# Antibody Fv design against periplasmic divalent cation tolerance protein

Target, bacterial periplasmic divalent cation tolerance protein: MPAEQYMVYCTCPDETVAREVAGNLVERRLAACVNIVPGLTSVFFWEGEAQAEPEVLLLIKTSASAYPALEQAILELHPYELPEIVGVPLEKGLPGFLHWIHMETRGEAQDDDTEEDASDPHTR

Starting Fv, numbered sequentially along each chain: VH: QVQLVQSGAEVKKPGASVKVSCKASGYGVSNAIINWVRQAPGQGLEWMGEIRLINGKTYYDEKFQGRVTMTRDTSISTAYMELSRLRSDDTAVYYCARIGLPHDPSLAYWGQGTTVTVSS VL: DIQMTQSPSFLSASVGDRVTITCRASQSISNYLAWYQQKPEKAPKRLIYKASRLASGVPSRFSGSGSGTEFTLTISSLQPEDFATYYCQQYYNLPLTFGQGTKLEIK

Predicted structure:
């Protein structure tokens, strides 16, 4: 069975970019929650030399259905050509938390069918 | 290696349009972010805008908004900059430049430049 | 828009001299500053990025320093091939903006 929820890792050059990306994703309902983790050092080879760069890690909780739009939103905001955006399926988790991720990432301000119903889906 | 090759010099009359091409090659080219920078004779560098090749997203400097269009053809890894309603003060060398990888968006790689002359 | 101001606009120096060019930003740009060298009729070449990091293939006599609003490019021992115009450029925010340039002449 393909996973319904994902943890997406994304690295940012600093906290300013991280906060902008995280805020945008949550406000657009592309992520249920984003942890902003400072203190990251990225080590990699570039142009024949080992590099070490201070960065910030985003831990992004999202759904499979929101992921394509989430990736595009990051590409719109992120200063790198090839930002790190890597998803890991959430195979196990507290069921209420996984359900919350699903409910919060049903797209930008979309309701399941409440426009024909007097209720607002966000009150559930 | 990373390389940017631009189209040849253009001579245009006022009111016309010019479309300059920038063919990118090398590592990671499908993800390239191509910037356009111009330089009038004897003057400094002026940023015009950028385009991300993978999705075509553009950002333009406000002074060119409405006159500049940046596009791409991903099948040949080529970016285009079109400037319309040309004036004599659009005479310049037009450069494309690619940001560096992987953790730095400064302008690491530059094309050879395309001279555009606008005269009647 | 972030305005970048270089000084001096022109600089004349002898081979072997230590040369310093300064760049001031109208607001903080952290360390998102690059320096470019441009020789006549050629495209700019990146020398320094992130204020202080030497680009690949650039001689070690070039160095950069600063953060926030004040930045410097230093050439520790000027060589004849360093005759060029030098530009600083911020890449903290769009639109990207350049300093007006510093023309370095060798005496």
């Amino acid at each position: 069975m393909p996973a319904e929820q994902y943890m997406v890792y994304c690295t940012c050059p600093d906290e300013t970019v991280a906060r902008e990306v995280a805020g945008n994703l949550v406000e657009r309902r592309l992520a249920a929650c984003v942890n902003i983790v400072p203190g990251l050092t990225s080590v990699f080879f570039w142009e024949g030399e080992a590099q070490a760069e201070p960065e910030v890690l985003l831990l992004i909780k999202t759904s499979a259905s929101a992921y394509p739009a989430l990736e595009q939103a990051i590409l719109e905001l992120h200063p790198y050509e090839l930002p790190e955006i890597v998803g890991v399926p959430l195979e196990k988790g507290l069921p209420g938390f996984l359900h919350w991720i699903h409910m919060e990432t049903r797209g930008e301000a979309q309701d399941d069918d409440t426009e024909e119903d007097a209720s607002d889906p966000h009150t559930r | 290696q990373v390389q940017l090759v631009q189209s040849g010099a253009e001579v245009k009359k006022p009111g016309a349009s010019v479309k300059v091409s920038c063919k990118a090659s090398g590592y990671g080219v499908s993800n390239a972010i191509i910037n356009w920078v111009r330089q009038a004779p004897g003057q400094g560098l002026e940023w015009m805008g950028e385009i991300r090749l993978i999705n075509g997203k553009t950002y333009y400097d406000e002074k060119f908004q409405g006159r500049v269009t940046m596009t791409r053809d991903t099948s040949i890894s080529t970016a285009y900059m079109e400037l319309s309603r040309l004036r004599s003060d659009d005479t310049a060398v037009y450069y494309c430049a690619r940001i560096g990888l992987p953790h730095d968006p400064s302008l690491a790689y530059w094309g050879q430049g395309t001279t555009v002359t606008v005269s009647s | 828009d972030i305005q970048m101001t270089q000084s001096p606009s022109f600089l004349s120096a002898s081979v072997g001299d230590r040369v310093t060019i300064t760049c001031r930003a109208s607001q903080s740009i952290s360390n998102y500053l690059a320096w470019y060298q441009q020789k006549p009729e050629k495209a700019p070449k990146r020398l320094i990025y992130k204020a202080s990091r030497l680009a690949s293939g650039v001689p070690s006599r070039f160095s950069g320093s600063g953060s926030g609003t004040e930045f410097t490019l230093t050439i520790s021992s000027l060589q004849p091939e360093d005759f060029a115009t030098y530009y600083c450029q911020q890449y903290y925010n769009l639109p990207l903006t350049f300093g007006q340039g510093t023309k370095l002449e060798i005496k």

All structures and effects described here were computed, not measured, and real binding may differ.

## 1. VH N31Y and VH P102I

In the starting design, the first reference, VH N31 grazed target E81 and L82, while VH P102 in CDR-H3 lay against target F44 and W46. Predicted affinity increased sharply, and the variant became the reference.

VH Y31 packed against E81 and L82, and VH I102 against W46 and L82. VH L101 gained packing and a backbone hydrogen bond with L82, and VL R53 formed a salt bridge with target E49. Better burial of hydrophobic L82 probably helped, though neither mutation can be credited alone.

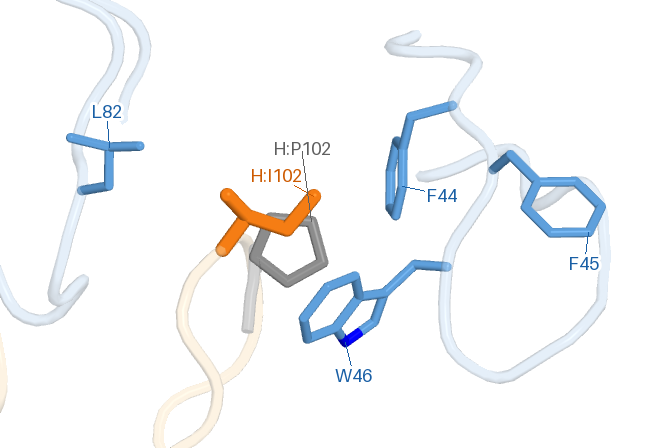
VH P102I, with the old side chain in gray, the new one in orange and target F44, F45, W46 and L82 in blue. Only one of the repeated predictions is pictured each time, with dashes for its possible hydrogen bonds; only those that persist from model to model count as bonds in the text.

## 2. VL Y32N

VL Y32 in CDR-L1 rested on target D14 and hydrogen-bonded to it. Asparagine was predicted to be advantageous and was carried forward.

VL N32 made no stable target contact, and the salt bridge from VL K50 to target E53 also disappeared. These losses do not explain the improvement.

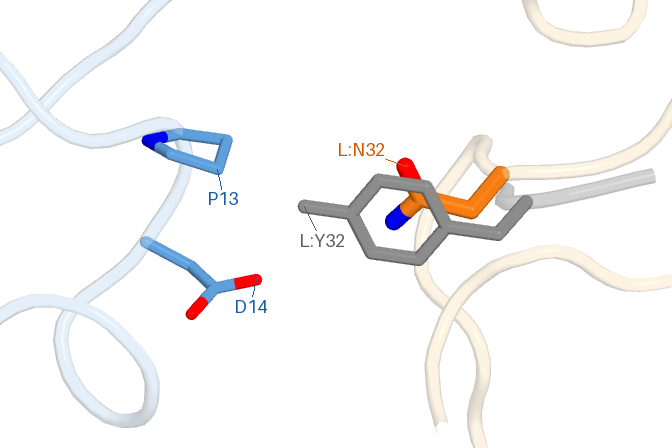
VL Y32N beside target P13 and D14.

## 3. VH Y31I and VH L101H

VH Y31 covered target E81 and L82, while VH L101 packed against target W46 and L82 and shared a backbone hydrogen bond with L82. Replacing both caused a large decrease in predicted affinity, and the reference stayed.

VH I31 retained only L82, VH H101 merely brushed W46, and VL R53 lost its salt bridge to target E49. A polar histidine may suit this hydrophobic patch poorly, although removing the tyrosine could also have mattered.

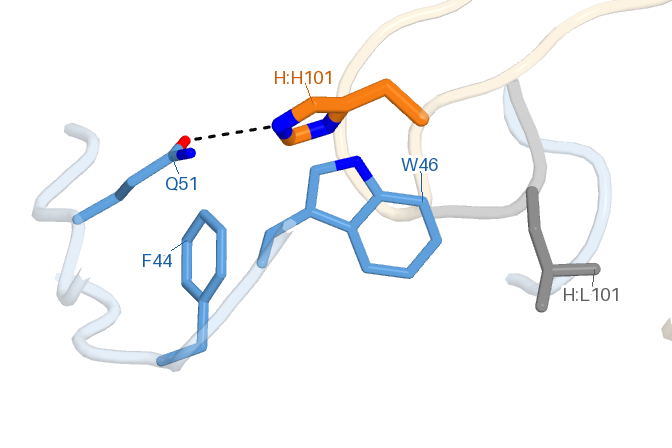
VH L101H near target F44, W46 and Q51, with the old binder superimposed on the new pose.

## 4. VH Y109W and VL R53K

VH Y109 scarcely reached target E47. VL R53 in CDR-L2 formed salt bridges with target E49 and E53 and hydrogen bonds with target Q51 and the A52 backbone. The pair was predicted to be tolerated, with no clear gain, and was not adopted.

VH W109 packed against target W46. VL K53 kept the E53 salt bridge and packing on Q51, but lost arginine's other links. The gain and losses may have cancelled, or each may have mattered little.

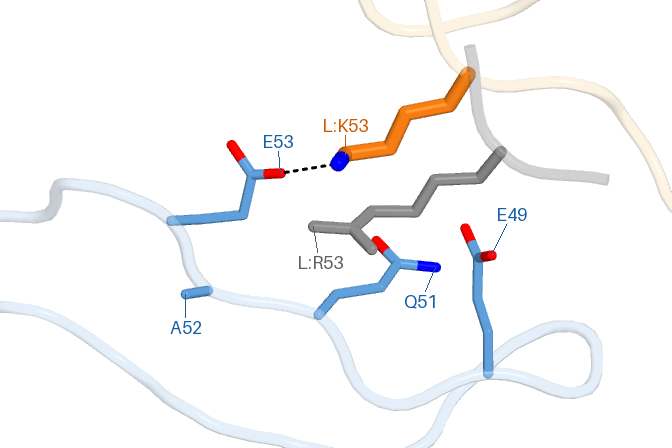
VL R53K with target E49, Q51, A52 and E53.

## 5. VH I54L and VL N31H

VH I54 in CDR-H2 sat against L75 on a target helix, and VL N31 lightly touched target E53. Predicted affinity decreased, so neither mutation was kept.

VH L54 had little contact with L75, and VL H31 had no steady partner. The branching of isoleucine may fit the helix better than that of leucine, but this change was not tested alone.

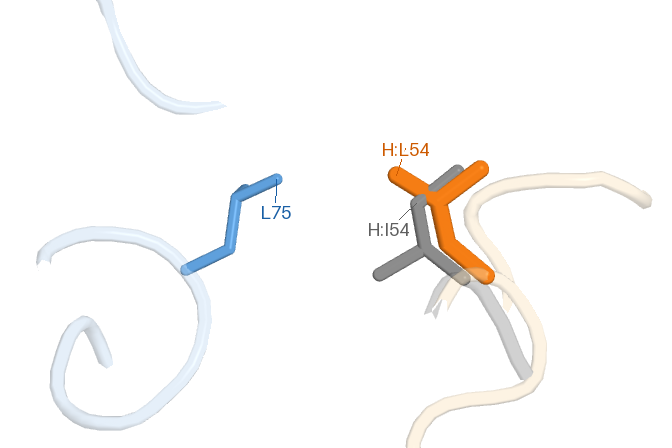
VH I54L next to target L75.

## 6. VH K57N and VH H103L

VH K57 lay along target E76. VH H103 packed against target F44 and Y80 and hydrogen-bonded to target E55. This variant was predicted to be strongly damaging and was set aside.

The shorter VH N57 hardly reached E76. VH L103 still packed into its site but could not hydrogen-bond to E55. Covering a carboxylate without offering a polar partner was probably costly, and the loosened helix contact may have added to the cost.

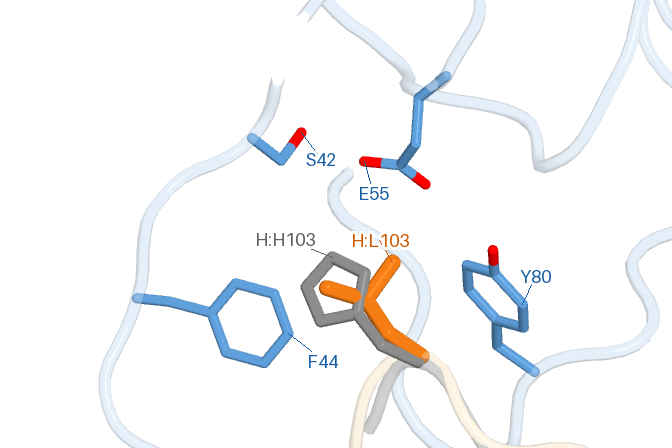
VH H103L among target S42, F44, E55 and Y80.

## 7. VH R52V and VL R53H

VH R52 hydrogen-bonded to the target backbone at L75, E76 and H78, where a helix ends. VL R53 engaged the target strand from E49 to E53. Without these arginines, predicted affinity decreased steeply, leaving the reference in place.

The variant could not be placed reliably on the target, so its contacts were unknown. Removing positive charge from two sites facing an acidic surface is a plausible cause.

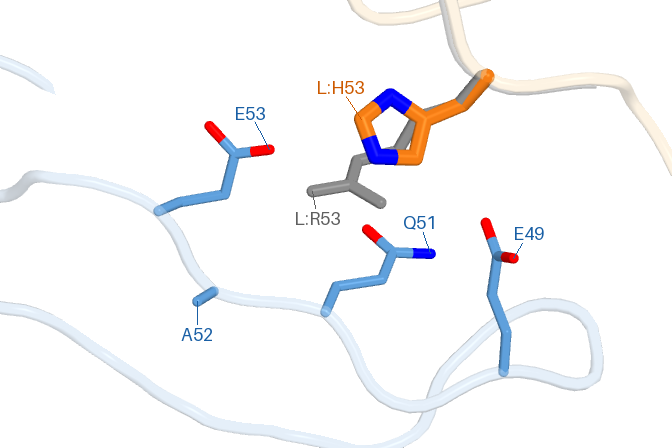
VL R53H near target E49, Q51, A52 and E53, with the variant overlaid on the earlier design's pose.

## 8. VH I99L and VH H103R

VH I99 contacted target Y80 and E81, while VH H103 lay against target F44 and Y80 and hydrogen-bonded to target E55. Predicted affinity increased, and both mutations entered the reference.

VH L99 packed against E81 and hydrogen-bonded to it through its own backbone. VH R103 preserved the aromatic packing, formed salt bridges with target E55 and E84, and hydrogen-bonded to target T11. VH I102 also reached F44, and VL K50 regained its salt bridge to target E53. Arginine's length and charge appear well matched to this aromatic, acidic site, though its share of the gain was not isolated.

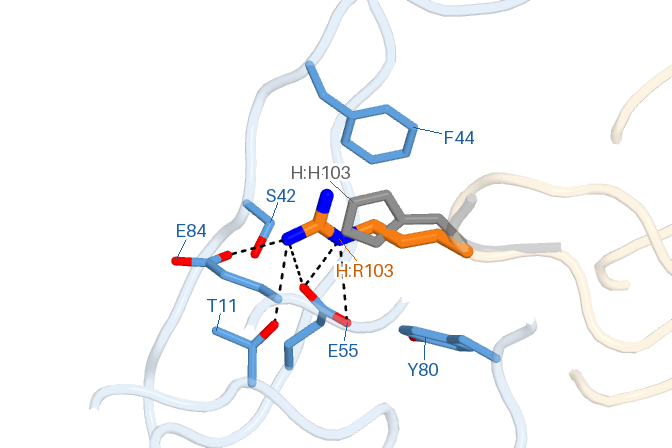
VH H103R with target T11, S42, F44, E55, Y80 and E84.

## 9. VH I33L and VH R52M

VH I33 packed against target E81 and bonded to it through its backbone, while VH R52 held the target backbone at L75, E76 and H78. The combination was predicted to be damaging and was dropped.

VH L33 kept the hydrogen bond but lost the packing. VH M52 only rested on L75, and VH Y59 lost its bond to the E76 backbone. Methionine cannot donate hydrogen bonds to the carbonyls at a helix end, which likely contributed.

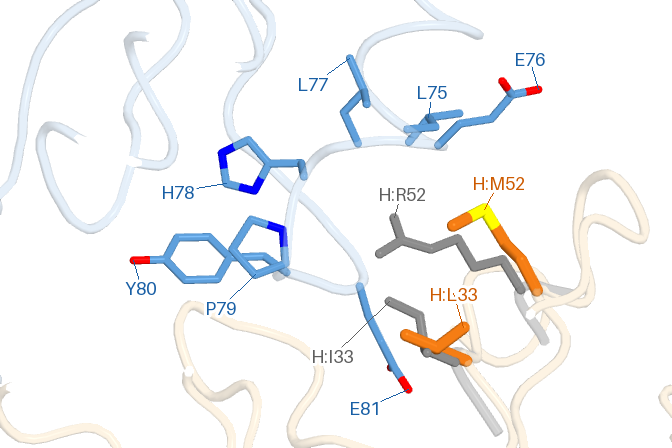
VH R52M and VH I33L along target residues L75 to E81.

## 10. VH G100D

VH G100 in CDR-H3 made only glancing contact with target E81. This single mutation greatly decreased predicted affinity, so glycine stayed.

VH D100 sat close to target E47, suggesting charge repulsion; the loop may also need glycine's flexibility. Further away, VH Y31 lost its packing on E81, and VH R52 shifted from target E76 toward the backbone of target Y80 and E81.

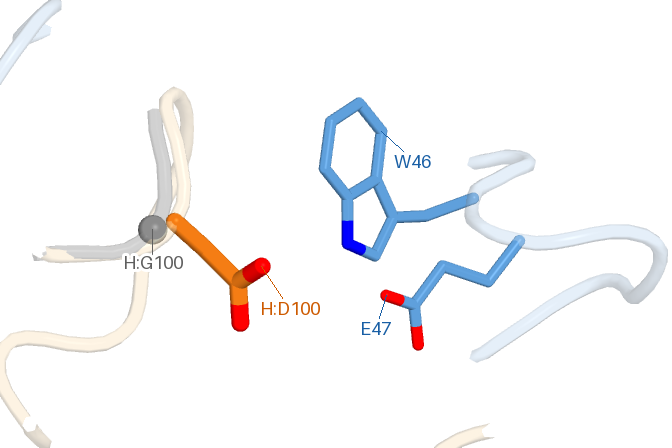
VH G100D beside target W46 and E47.

## 11. VL N31R and VL K50H

Both residues faced target E53, VL N31 loosely and VL K50 through packing and a salt bridge. Predicted affinity was essentially unchanged, and the reference was retained.

VL R31 took over the salt bridge and touched target P54, while VL H50 kept the packing on E53. VH R103 lost its hydrogen bond to target T11. It seems E53 could accept a positive partner from either light-chain position.

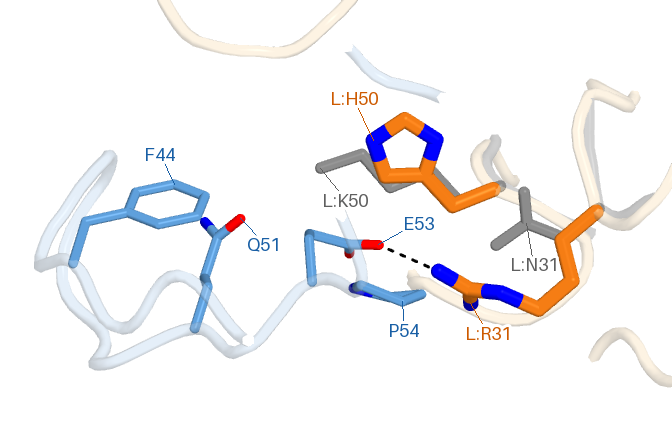
VL K50H and VL N31R with target F44, Q51, E53 and P54.

## 12. VH D104E and VH Y109P

VH D104 and VH Y109 only skimmed target Y80 and E47, respectively. The variant was predicted to be severely damaging and was not kept.

VH E104 hydrogen-bonded to target W46 but brought its negative charge near E47, and VH P109 made no lasting contact. VH Y31 and VH R52 changed as in variant 10. Repulsion, distortion of the CDR-H3 base by proline, or both could account for the loss.

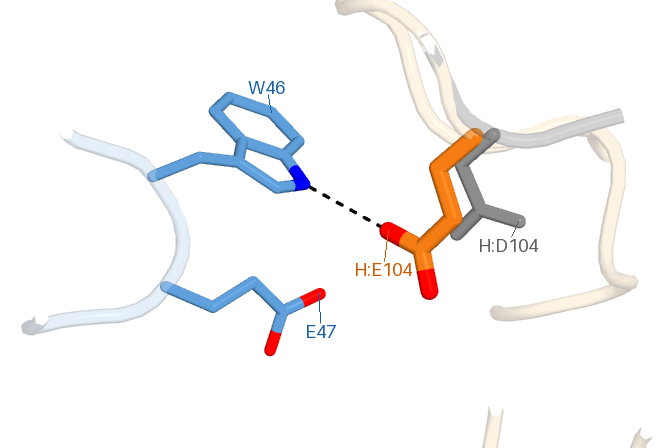
VH D104E near target W46 and E47.

## 13. VH I102E

VH I102 nestled against target F44, W46 and L82. With glutamate there, predicted affinity decreased, and isoleucine was retained.

VH E102 still touched the aromatic rings but no longer L82, and the changes at VH Y31 and VH R52 recurred. A carboxylate is probably costly to desolvate against this hydrophobic patch.

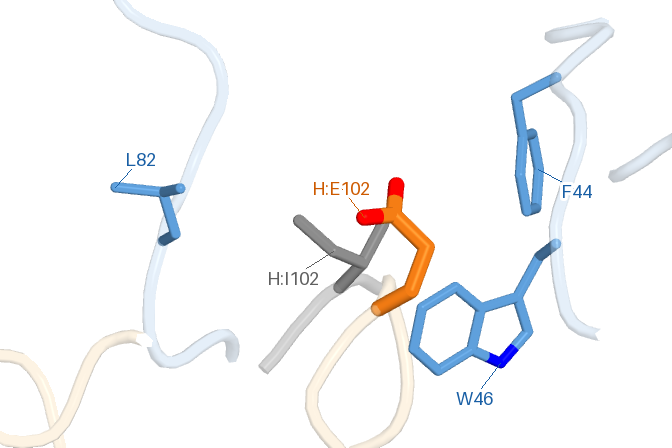
VH I102E facing target F44, W46 and L82.

## 14. VH R52K and VH I102F

VH R52 bonded to the target backbone at L75, E76 and H78 and packed against E76, while VH I102 spanned target F44, W46 and L82. Together the mutations were predicted to be damaging, and the reference stood.

VH K52 kept the hydrogen bonds but not the packing, and VH K57 and VH Y59 also lost contacts with E76. VH F102 missed L82. Matching charge or hydrophobicity was apparently not enough, and shape may matter at one or both positions.

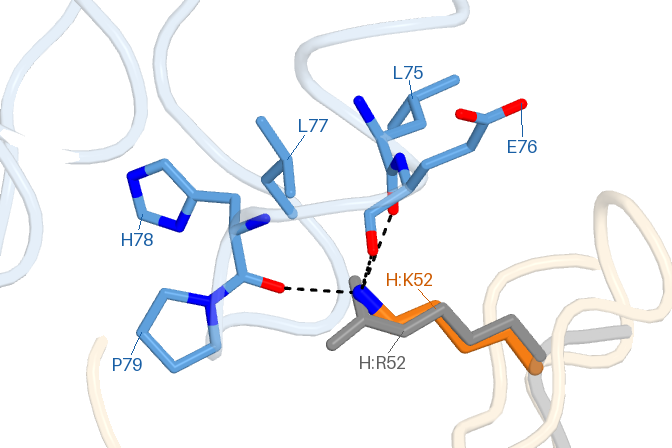
VH R52K beside target L75, E76, L77, H78 and P79.

## 15. VH L101P and VH I102P

VH L101 packed against target W46 and L82 and bonded to the L82 backbone; VH I102 touched the same residues and target F44. The double proline decreased predicted affinity and was not adopted.

VH P101, lacking an amide hydrogen, kept only W46. VH P102 packed against W46 and L82 and was modelled with backbone hydrogen bonds to target E81 and L82, but lost F44. VH Y31 and VH R52 again changed as in variant 10. The stiffer loop may have fitted less well overall despite its new bonds.

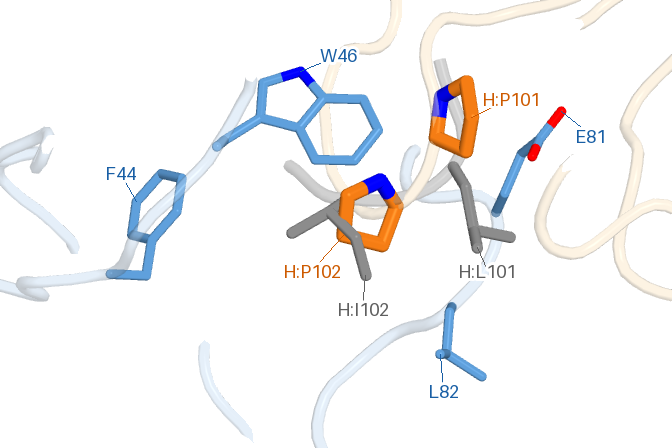
VH I102P and VH L101P with target F44, W46, E81 and L82.

## Final design

The best design was variant 8, carrying VH N31Y, I99L, P102I and H103R together with VL Y32N. Its predicted affinity was far above that of the start, and its interface was modelled with confidence.

Final sequence: VH: QVQLVQSGAEVKKPGASVKVSCKASGYGVSYAIINWVRQAPGQGLEWMGEIRLINGKTYYDEKFQGRVTMTRDTSISTAYMELSRLRSDDTAVYYCARLGLIRDPSLAYWGQGTTVTVSS VL: DIQMTQSPSFLSASVGDRVTITCRASQSISNNLAWYQQKPEKAPKRLIYKASRLASGVPSRFSGSGSGTEFTLTISSLQPEDFATYYCQQYYNLPLTFGQGTKLEIK

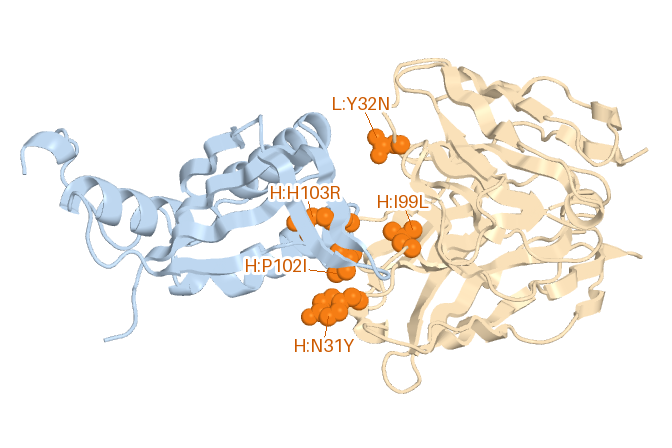
The final complex, with the target in pale blue, the binder in pale orange and side chains that differ from the start as orange spheres.

## What this target wants from a binder

The predictions favored an interface led by the heavy chain. The target's hydrophobic patch of F44, W46 and L82 was best served by aliphatic VH L101 and VH I102, with aromatic VH Y31 covering target E81 and L82. E81 was also held by a salt bridge from VH R98 and by the backbones of VH I33 and VH L99.

Around this core, they favored long, positive hydrogen-bond donors: VH R103 for target E55 and E84, and VH R52 for the backbone at the helix end, with VH I54 against target L75. The light chain appeared more forgiving, and the tolerated variants there kept a positive partner for target E53.

The predictions disfavored new acidic residues at VH 100 and VH 102. Judging from paired mutations only, they also argued against replacing VH R52 or VH L101, putting leucine at VH 103, lengthening VH D104 to glutamate, and adding prolines to CDR-H3.